The starting design is a nanobody with no dependable position on its target, a disulfide oxidoreductase from Priestia, so none of its contacts can be assigned. All structures and binding effects described here are computed, not measured.

Target sequence: MSQKAVVNICVYGAEVICASCVNAPSSKDTFEWLKAALSRKYGQHCFDFIYVDINEQQSDREQTDMCKRILEEEFFYPLVTINGEIAGEGHIQLSHLHQKLQQLV

Starting nanobody: QWQLVESGGGLVQAGGSLRLSCTASGFTNRIYDRGWYRQTAGNEREWVAFIFADGGTGYADSVKGRFTISRDNAKNTVYLQMNSLKPEDTAVYYCATWDTSSDDMTVYWGQGTPVTVSS

Predicted complex (target, then binder):
Amino acid sequence: MSQKAVVNICVYGAEVICASCVNAPSSKDTFEWLKAALSRKYGQHCFDFIYVDINEQQSDREQTDMCKRILEEEFFYPLVTINGEIAGEGHIQLSHLHQKLQQLV
Amino acid sequence: QWQLVESGGGLVQAGGSLRLSCTASGFTNRIYDRGWYRQTAGNEREWVAFIFADGGTGYADSVKGRFTISRDNAKNTVYLQMNSLKPEDTAVYYCATWDTSSDDMTVYWGQGTPVTVSS
Repeated sequence: MSQKAVVNICVYGAEVICASCVNAPSSKDTFEWLKAALSRKYGQHCFDFIYVDINEQQSDREQTDMCKRILEEEFFYPLVTINGEIAGEGHIQLSHLHQKLQQLV
Repeated sequence: QWQLVESGGGLVQAGGSLRLSCTASGFTNRIYDRGWYRQTAGNEREWVAFIFADGGTGYADSVKGRFTISRDNAKNTVYLQMNSLKPEDTAVYYCATWDTSSDDMTVYWGQGTPVTVSS
């Protein structure tokens, strides 16, 4: 029996929280919360979750290009991609992610 | 303002159990997403468990089957029942409350309760 293709969720982030962002979750906190929330709603088997630290060297060309763009301030972190497409940046809105995911799961 | 107070930490031998509690005050009557994290010296804080407003739960792989998160909404308290404890579970445990009701997601942290599991 075939299964639906696994949806790739990637969160790009950094340890440093914006100094003016009082009580904002860290990028890593956002990743863990998102992983738990999506796995609970859709099932763990639907997703492959990857956290990418934008300050570390990446072997993947797509990840390397995205990290460079974030470091060059084209986007805010945390940045979430679904199957490589940007789905949110900075303050992640779960409702927007659900809208995009409904077509994939 | 609002406050999260953890309790129930302590020293326990491997194989033992502890129950952590986290009581919230100053929040509205809304039911929030709540969770537990832990941190060892020199390491980043790691997620342990979540309990969502609708009652659903999630666990880190390292604690599945051993830890159970639950809540008592009347007391604004979330619990972490930790069974079959291992020395690797030694950490300071923090409770968290996630306010996801607006576009500006926020997280509130307790001050932590230390747990030591001796071999």

Residues are numbered sequentially along each chain, without an antibody scheme. Every edit is to the binder, and each mutant is compared with the current lead, initially this starting design.

## F50I+D54F+D104G+V107F

Problem: What happens when F50I+D54F in CDR2 is combined with D104G+V107F in CDR3?

Solution: Predicted affinity is lower, and the start is kept. The mutant sheds two negative charges and redistributes aromatic bulk, but neither design is reliably placed, so no contact or single edit can be blamed.

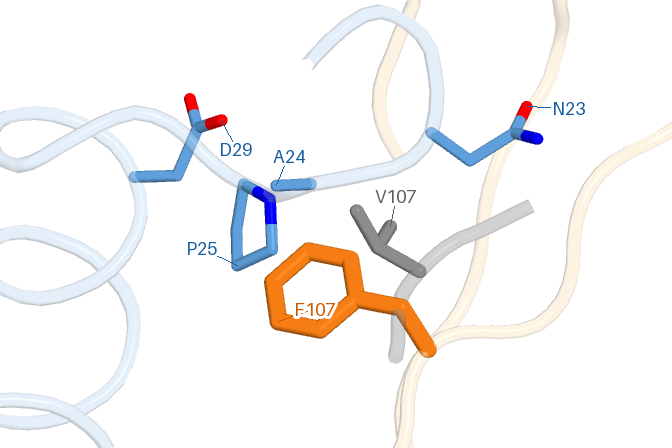
V107F near target Asn23, Ala24, Pro25 and Asp29, with the old side chain gray, the new one orange and target residues blue. Each close-up shows one of several predicted models, with close polar atoms joined by dashes; the discussion ignores those that don't recur across predictions.

## F52L

Problem: How does F52L, trading a CDR2 ring for a smaller, branched side chain, fare?

Solution: It is disfavored by the calculation and dropped. The binding geometry is uncertain with either residue, leaving no structural explanation.

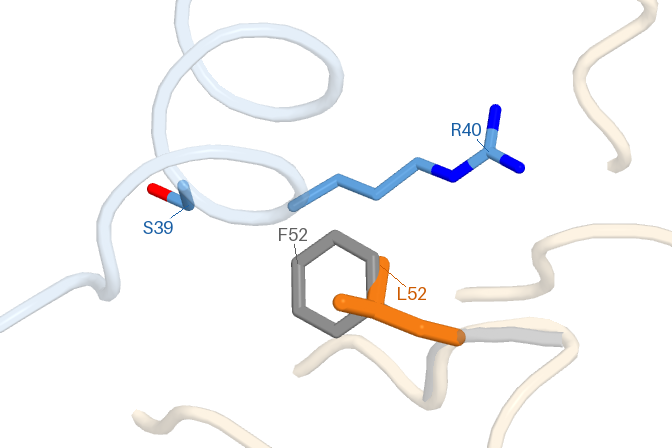
F52L near target Ser39 and Arg40, with the old binder superimposed on the new placement.

## D104I

Problem: What does D104I do by replacing a CDR3 acid with a hydrocarbon?

Solution: Predicted affinity is higher, and this mutant becomes the current lead. The nanobody now takes up a defined position, with Ile104 against target His91. Isoleucine can cover a histidine ring without the cost of stripping water from a charge, which plausibly explains the gain.

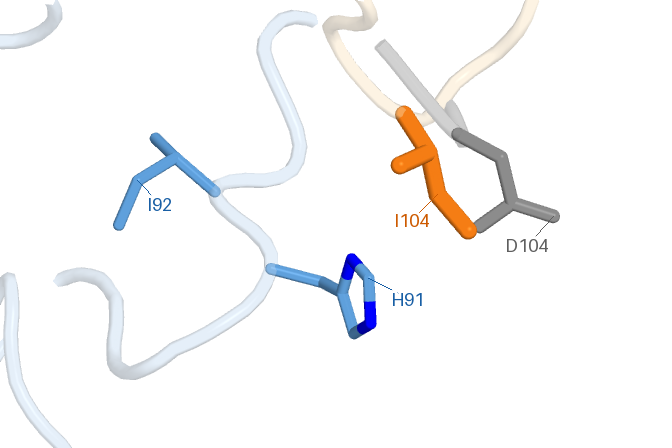
D104I beside target His91 and Ile92, with the old binder superimposed on the new placement.

## F52L with Ile104

Problem: With Ile104 in the binder, what is the effect of F52L?

Solution: Again it is expected to hurt, so Phe52 stays. In the current lead, that ring rests on Ala36, Ala37 and Arg40 of a target helix, whereas the leucine mutant has no reliable placement. Small alanines probably leave a shallow surface that a broad ring covers better.

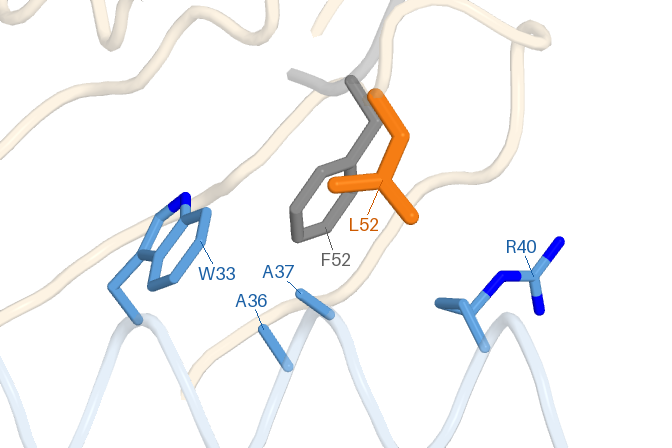
F52L beside target Trp33, Ala36, Ala37 and Arg40.

## R30G

Problem: Does R30G, removing a long, positive side chain from CDR1, matter?

Solution: Predicted affinity is about the same, and the edit is not kept. Neither residue holds a consistent contact with the target. Elsewhere, binder Asp103 gains a hydrogen bond to the backbone of target Ser95, and binder Trp109 meets target Asp29, without evident benefit.

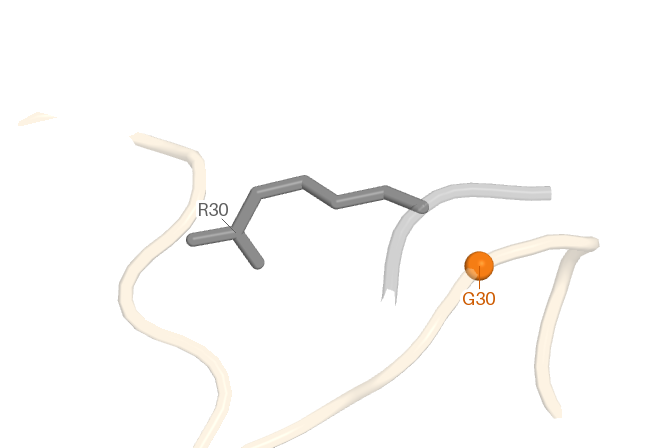
R30G, with no target residue near enough to draw.

## V107L

Problem: How does the extra carbon of V107L in CDR3 affect the design?

Solution: The calculation is essentially indifferent, so Val107 remains. Leucine keeps valine's contact with target Pro25, reaches target Asp29 and forms a main-chain hydrogen bond with target Asn23. Binder Asp103 also bonds to the backbone of target Ser95. Added contacts, then, need not raise predicted affinity.

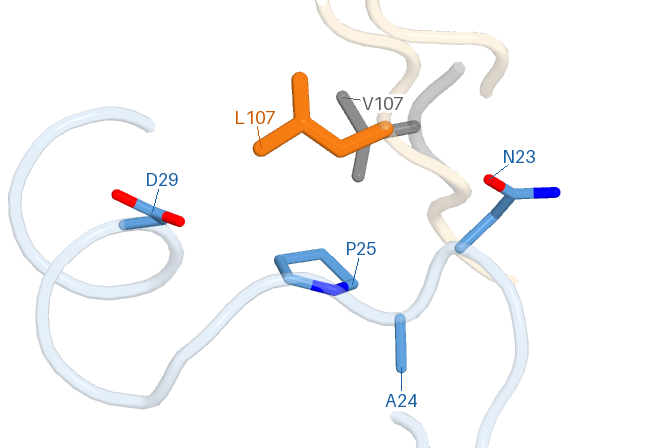
V107L beside target Asn23, Ala24, Pro25 and Asp29.

## M105T

Problem: What follows when M105T puts a short, polar residue into CDR3?

Solution: The mutant has lower predicted affinity and is set aside. Binder Met105 lies against target Thr30, Trp33 and Leu94, and with threonine the docking becomes uncertain. Threonine is probably too short and polar for this largely hydrophobic patch.

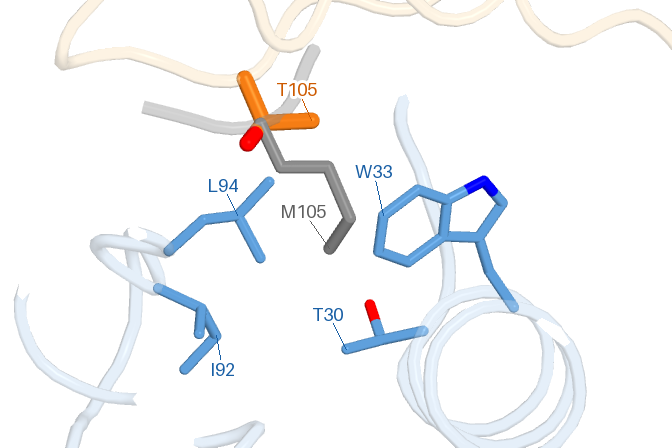
M105T among target Thr30, Trp33, Ile92 and Leu94, with the mutant overlaid on the earlier design's placement.

## W98M

Problem: How does W98M, exchanging a rigid CDR3 ring system for a flexible chain, compare?

Solution: The calculation disfavors it, and Trp98 is retained. The tryptophan spans target Pro25, Asp29 and Trp33, while methionine leaves the binder without a settled position. Hydrophobicity alone seems insufficient here, perhaps because the site calls for a wide, flat face.

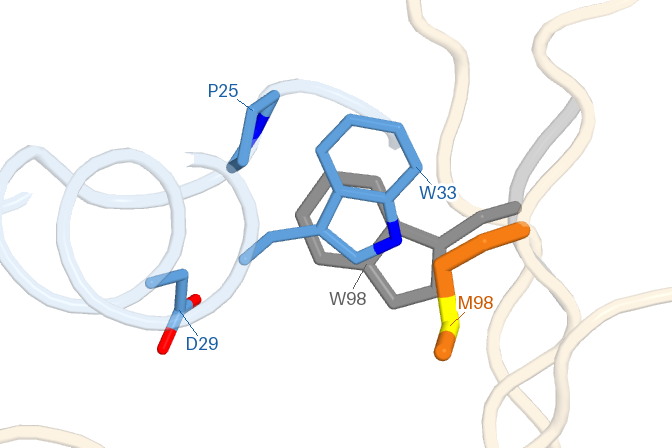
W98M beside target Pro25, Asp29 and Trp33.

## T106L

Problem: What comes of T106L, which makes a CDR3 side chain larger and nonpolar?

Solution: Predicted affinity is much higher, and Leu106 joins Ile104 in the current lead. Threonine makes no lasting target contact, but leucine reaches Asn23 in a target loop. The backbone of binder Val107 also hydrogen-bonds to that asparagine, and binder Trp109 meets target Asp29. Similar secondary contacts appear in the neutral mutants, so leucine's own fit against the loop is the likelier cause.

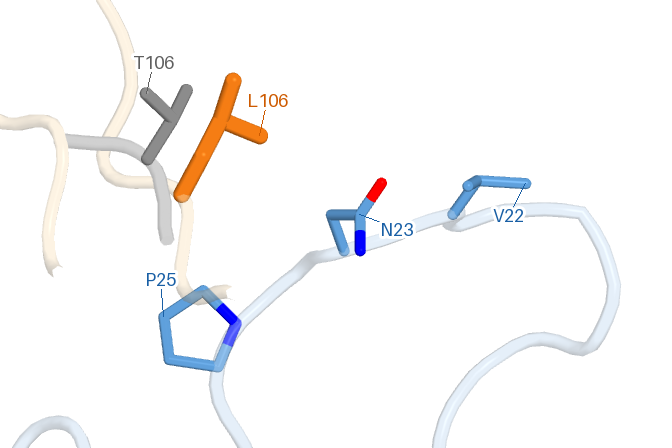
T106L beside target Val22, Asn23 and Pro25.

## F52W+W98Y+D103S+M105L

Problem: F52W+W98Y+D103S+M105L swaps two aromatics, removes a charge and reshapes a hydrophobic side chain across CDR2 and CDR3. What is the net effect?

Solution: The set is strongly disfavored by the calculation and is discarded. In the current lead, Phe52 and Trp98 rest on the target helix, Asp103 grazes target Ile92 and Gln93, and Met105 contacts target Trp33, Ile92 and Leu94. The mutant cannot be placed with confidence, and the loss cannot be divided among its edits.

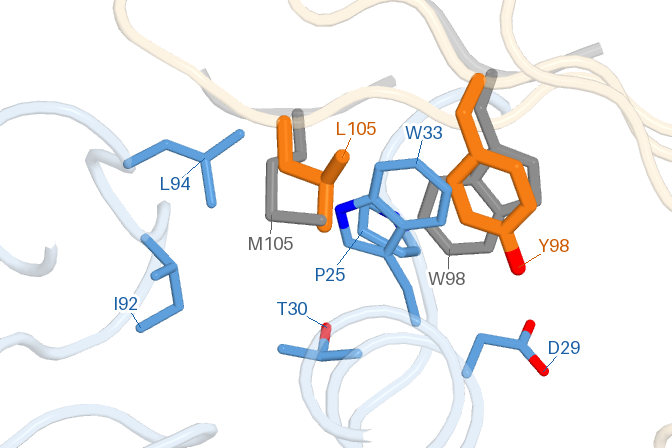
W98Y+M105L among target Pro25, Asp29, Thr30, Trp33, Ile92 and Leu94.

## D33V

Problem: What happens when D33V turns a CDR1 acid into a hydrophobic residue?

Solution: This edit is expected to hurt badly and is not adopted. Binder Asp33 only brushes target Trp33, yet valine costs the complex its defined arrangement. So slight a contact does not explain the result; the aspartate may instead support the shape of the binder's own loops.

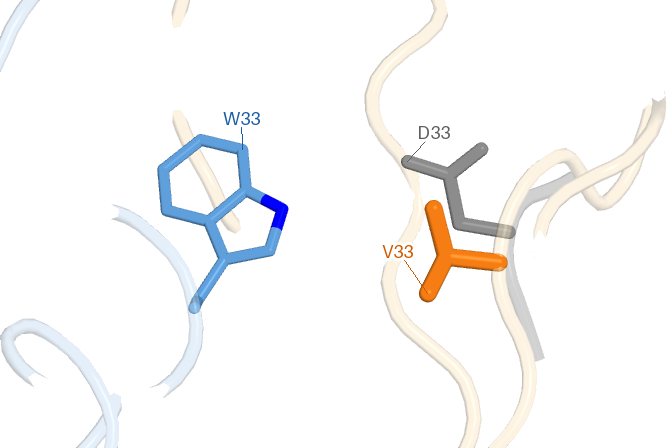
The binder's D33V edit beside target Trp33.

## W98Q

Problem: How does W98Q, placing a polar amide in CDR3, fare?

Solution: Predicted affinity is far lower, so Trp98 stays. Its contacts with target Pro25, Asp29 and Trp33 give way to an unresolved binding mode. Glutamine can donate a hydrogen bond, as tryptophan can, but presumably lacks the surface needed against proline and indole rings.

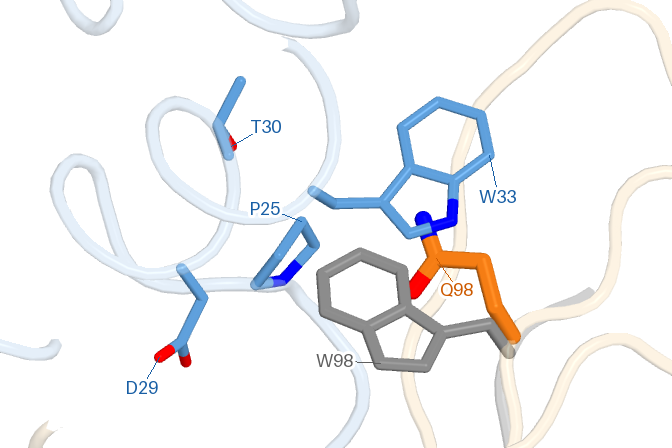
W98Q beside target Pro25, Asp29, Thr30 and Trp33.

## G56N+G58A+T100Y+M105L

Problem: What results from G56N+G58A in CDR2 together with T100Y+M105L in CDR3?

Solution: The combination is favored by the calculation, and all four edits enter the current lead. Where Gly56 only skims target Arg40, Asn56 lies against it and forms a hydrogen bond. Ala58 lightly touches target Ala36, whereas Gly58 has no stable partner. Tyr100 keeps threonine's neighbors, target Trp33 and Leu94.

Leu105 retains target Trp33, but exchanges methionine's packing against target Ile92 and Leu94 for contact with target Pro25 and a main-chain hydrogen bond with Ile92. Binder Asp103 now bonds to target Gln93 and the Leu94 backbone and rests against Ser95, while binder Val107 loses its bond to target Asn23. This mutant alone cannot show which edit matters.

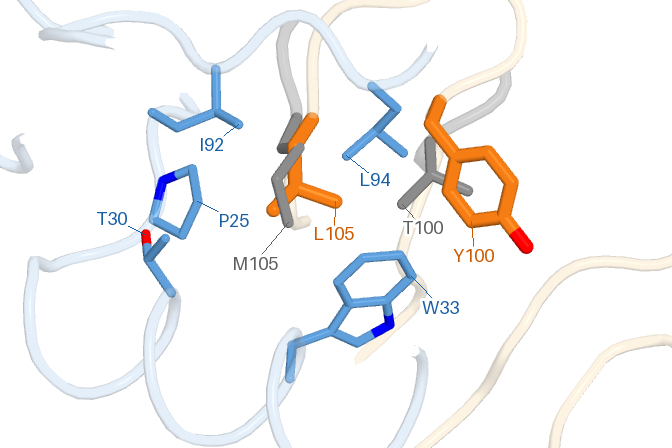
T100Y+M105L among target Pro25, Thr30, Trp33, Ile92 and Leu94.

## W98F

Problem: W98F keeps this CDR3 position aromatic with a single ring. How does it compare?

Solution: Predicted affinity is much lower, and the current lead stands. Phenylalanine still meets target Trp33 but no longer reaches Pro25 or Asp29. Hydrogen bonds from binder Asp103 to target Gln93 and from binder Leu105 to target Ile92 also disappear. The full indole appears both to bridge the site and to help seat the rest of CDR3.

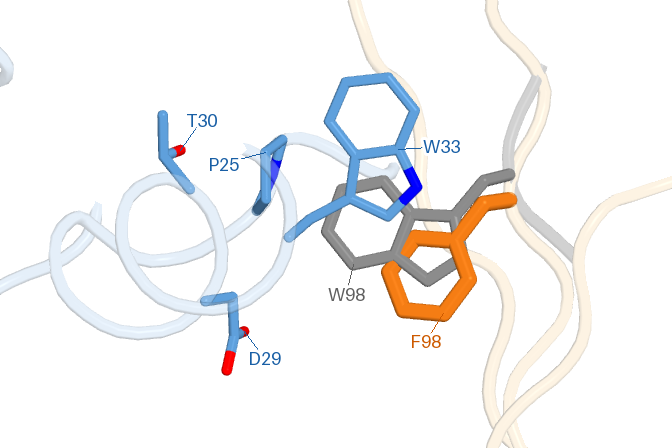
W98F beside target Pro25, Asp29, Thr30 and Trp33.

## L105M

Problem: What does L105M do by restoring the CDR3 methionine alone?

Solution: The calculation strongly disfavors it, so Leu105 is kept. Methionine contacts target Trp33, Ile92 and Leu94, giving up Pro25 and the main-chain bond to Ile92. Binder Asp103 loses its bond to target Gln93, binder Ile104 leaves that same residue, and binder Phe50 leaves target Glu32. New bonds from binder Asp103 to the target Leu94 backbone and from binder Val107 to target Asn23 do not compensate. This isolates leucine as a contributor, perhaps because its branched shape positions the loop better.

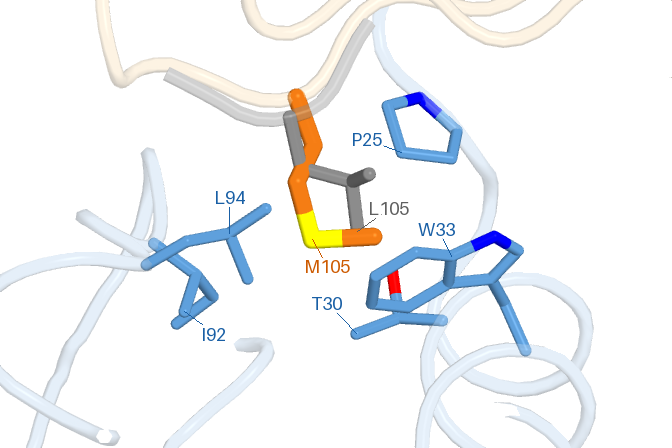
L105M among target Pro25, Thr30, Trp33, Ile92 and Leu94.

## Y100T

Problem: And what if Y100T alone restores a CDR3 threonine?

Solution: That is expected to hurt, and Tyr100 remains. Both residues contact target Trp33 and Leu94, but the ring probably covers them more fully. With threonine, binder Ile104 also parts from target Gln93, although binder Val107 regains its backbone bond to target Asn23.

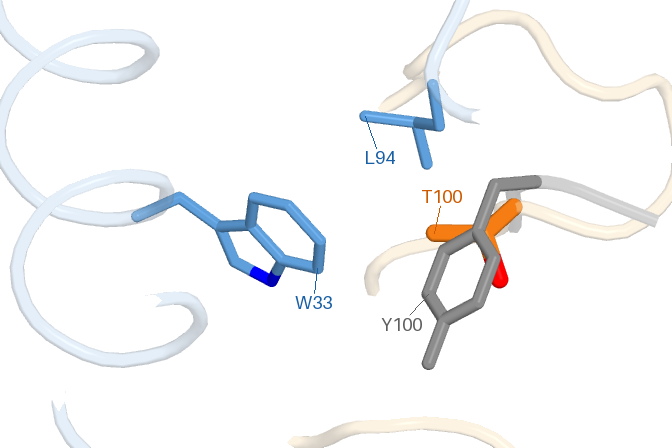
Y100T beside target Trp33 and Leu94.

## D33M+A58I+D103T+I104N

Problem: How does the design respond to D33M+A58I+D103T+I104N, spread over all three CDRs?

Solution: Predicted affinity is far lower, and none of the edits is kept. In the current lead, Asp33 and Ala58 just reach target Trp33 and Ala36, respectively. Binder Asp103 hydrogen-bonds along target Gln93, Leu94 and Ser95, and binder Ile104 lies against target His91 and Gln93. The mutant has no trustworthy placement. Disrupting those CDR3 contacts could be responsible, but so could replacing binder Asp33 or adding bulk at position 58.

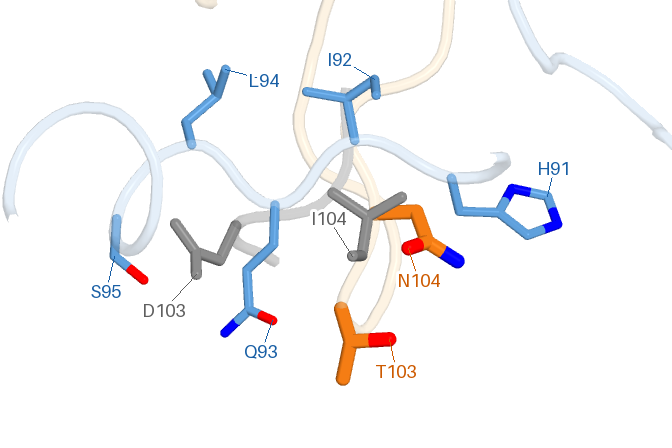
D103T+I104N near target His91 through Ser95, with the mutant overlaid on the earlier design's placement.

## What the target wants

The best design overall carries G56N+G58A+T100Y+D104I+M105L+T106L. Its predicted affinity is far higher than the start's, and its interface is modelled with confidence.

Final nanobody: QWQLVESGGGLVQAGGSLRLSCTASGFTNRIYDRGWYRQTAGNEREWVAFIFADGNTAYADSVKGRFTISRDNAKNTVYLQMNSLKPEDTAVYYCATWDYSSDILLVYWGQGTPVTVSS

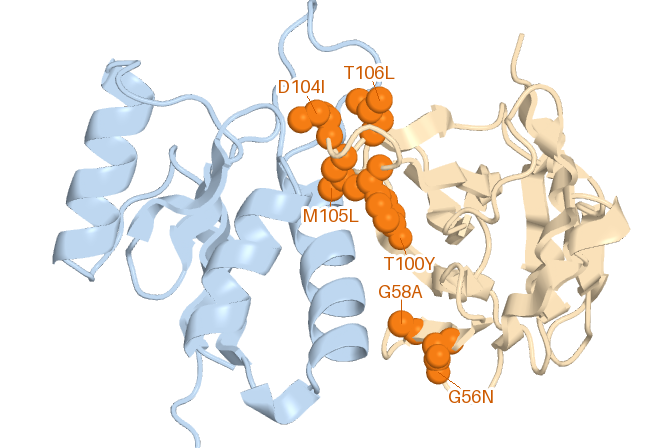
The whole final complex, with the target pale blue, the binder pale orange and side chains that differ from the start as orange spheres.

The predictions favor a hydrophobic CDR3 cluster around target Trp33: tryptophan at binder position 98, tyrosine at 100 and leucine at 105. They also favor aliphatic side chains on the neighboring target loops, with binder Ile104 on His91 and Gln93, and binder Leu106 on Asn23. In CDR2, they prefer phenylalanine to leucine at position 52, over target Ala36, Ala37 and Arg40.

Polar contacts surround this core, though none is tested by a single edit. Binder Asp54 and Asn56 engage target Arg40, binder framework residue Arg45 forms a salt bridge with target Asp29, and binder Asp103 bonds along target Gln93 to Ser95.

The calculations argue against shrinking the binder's aromatics at 52, 98 or 100, using methionine or threonine at 105, and replacing binder Asp33 with valine. They favor hydrophobic side chains whose size and shape match each patch, over simply adding hydrophobicity or contacts.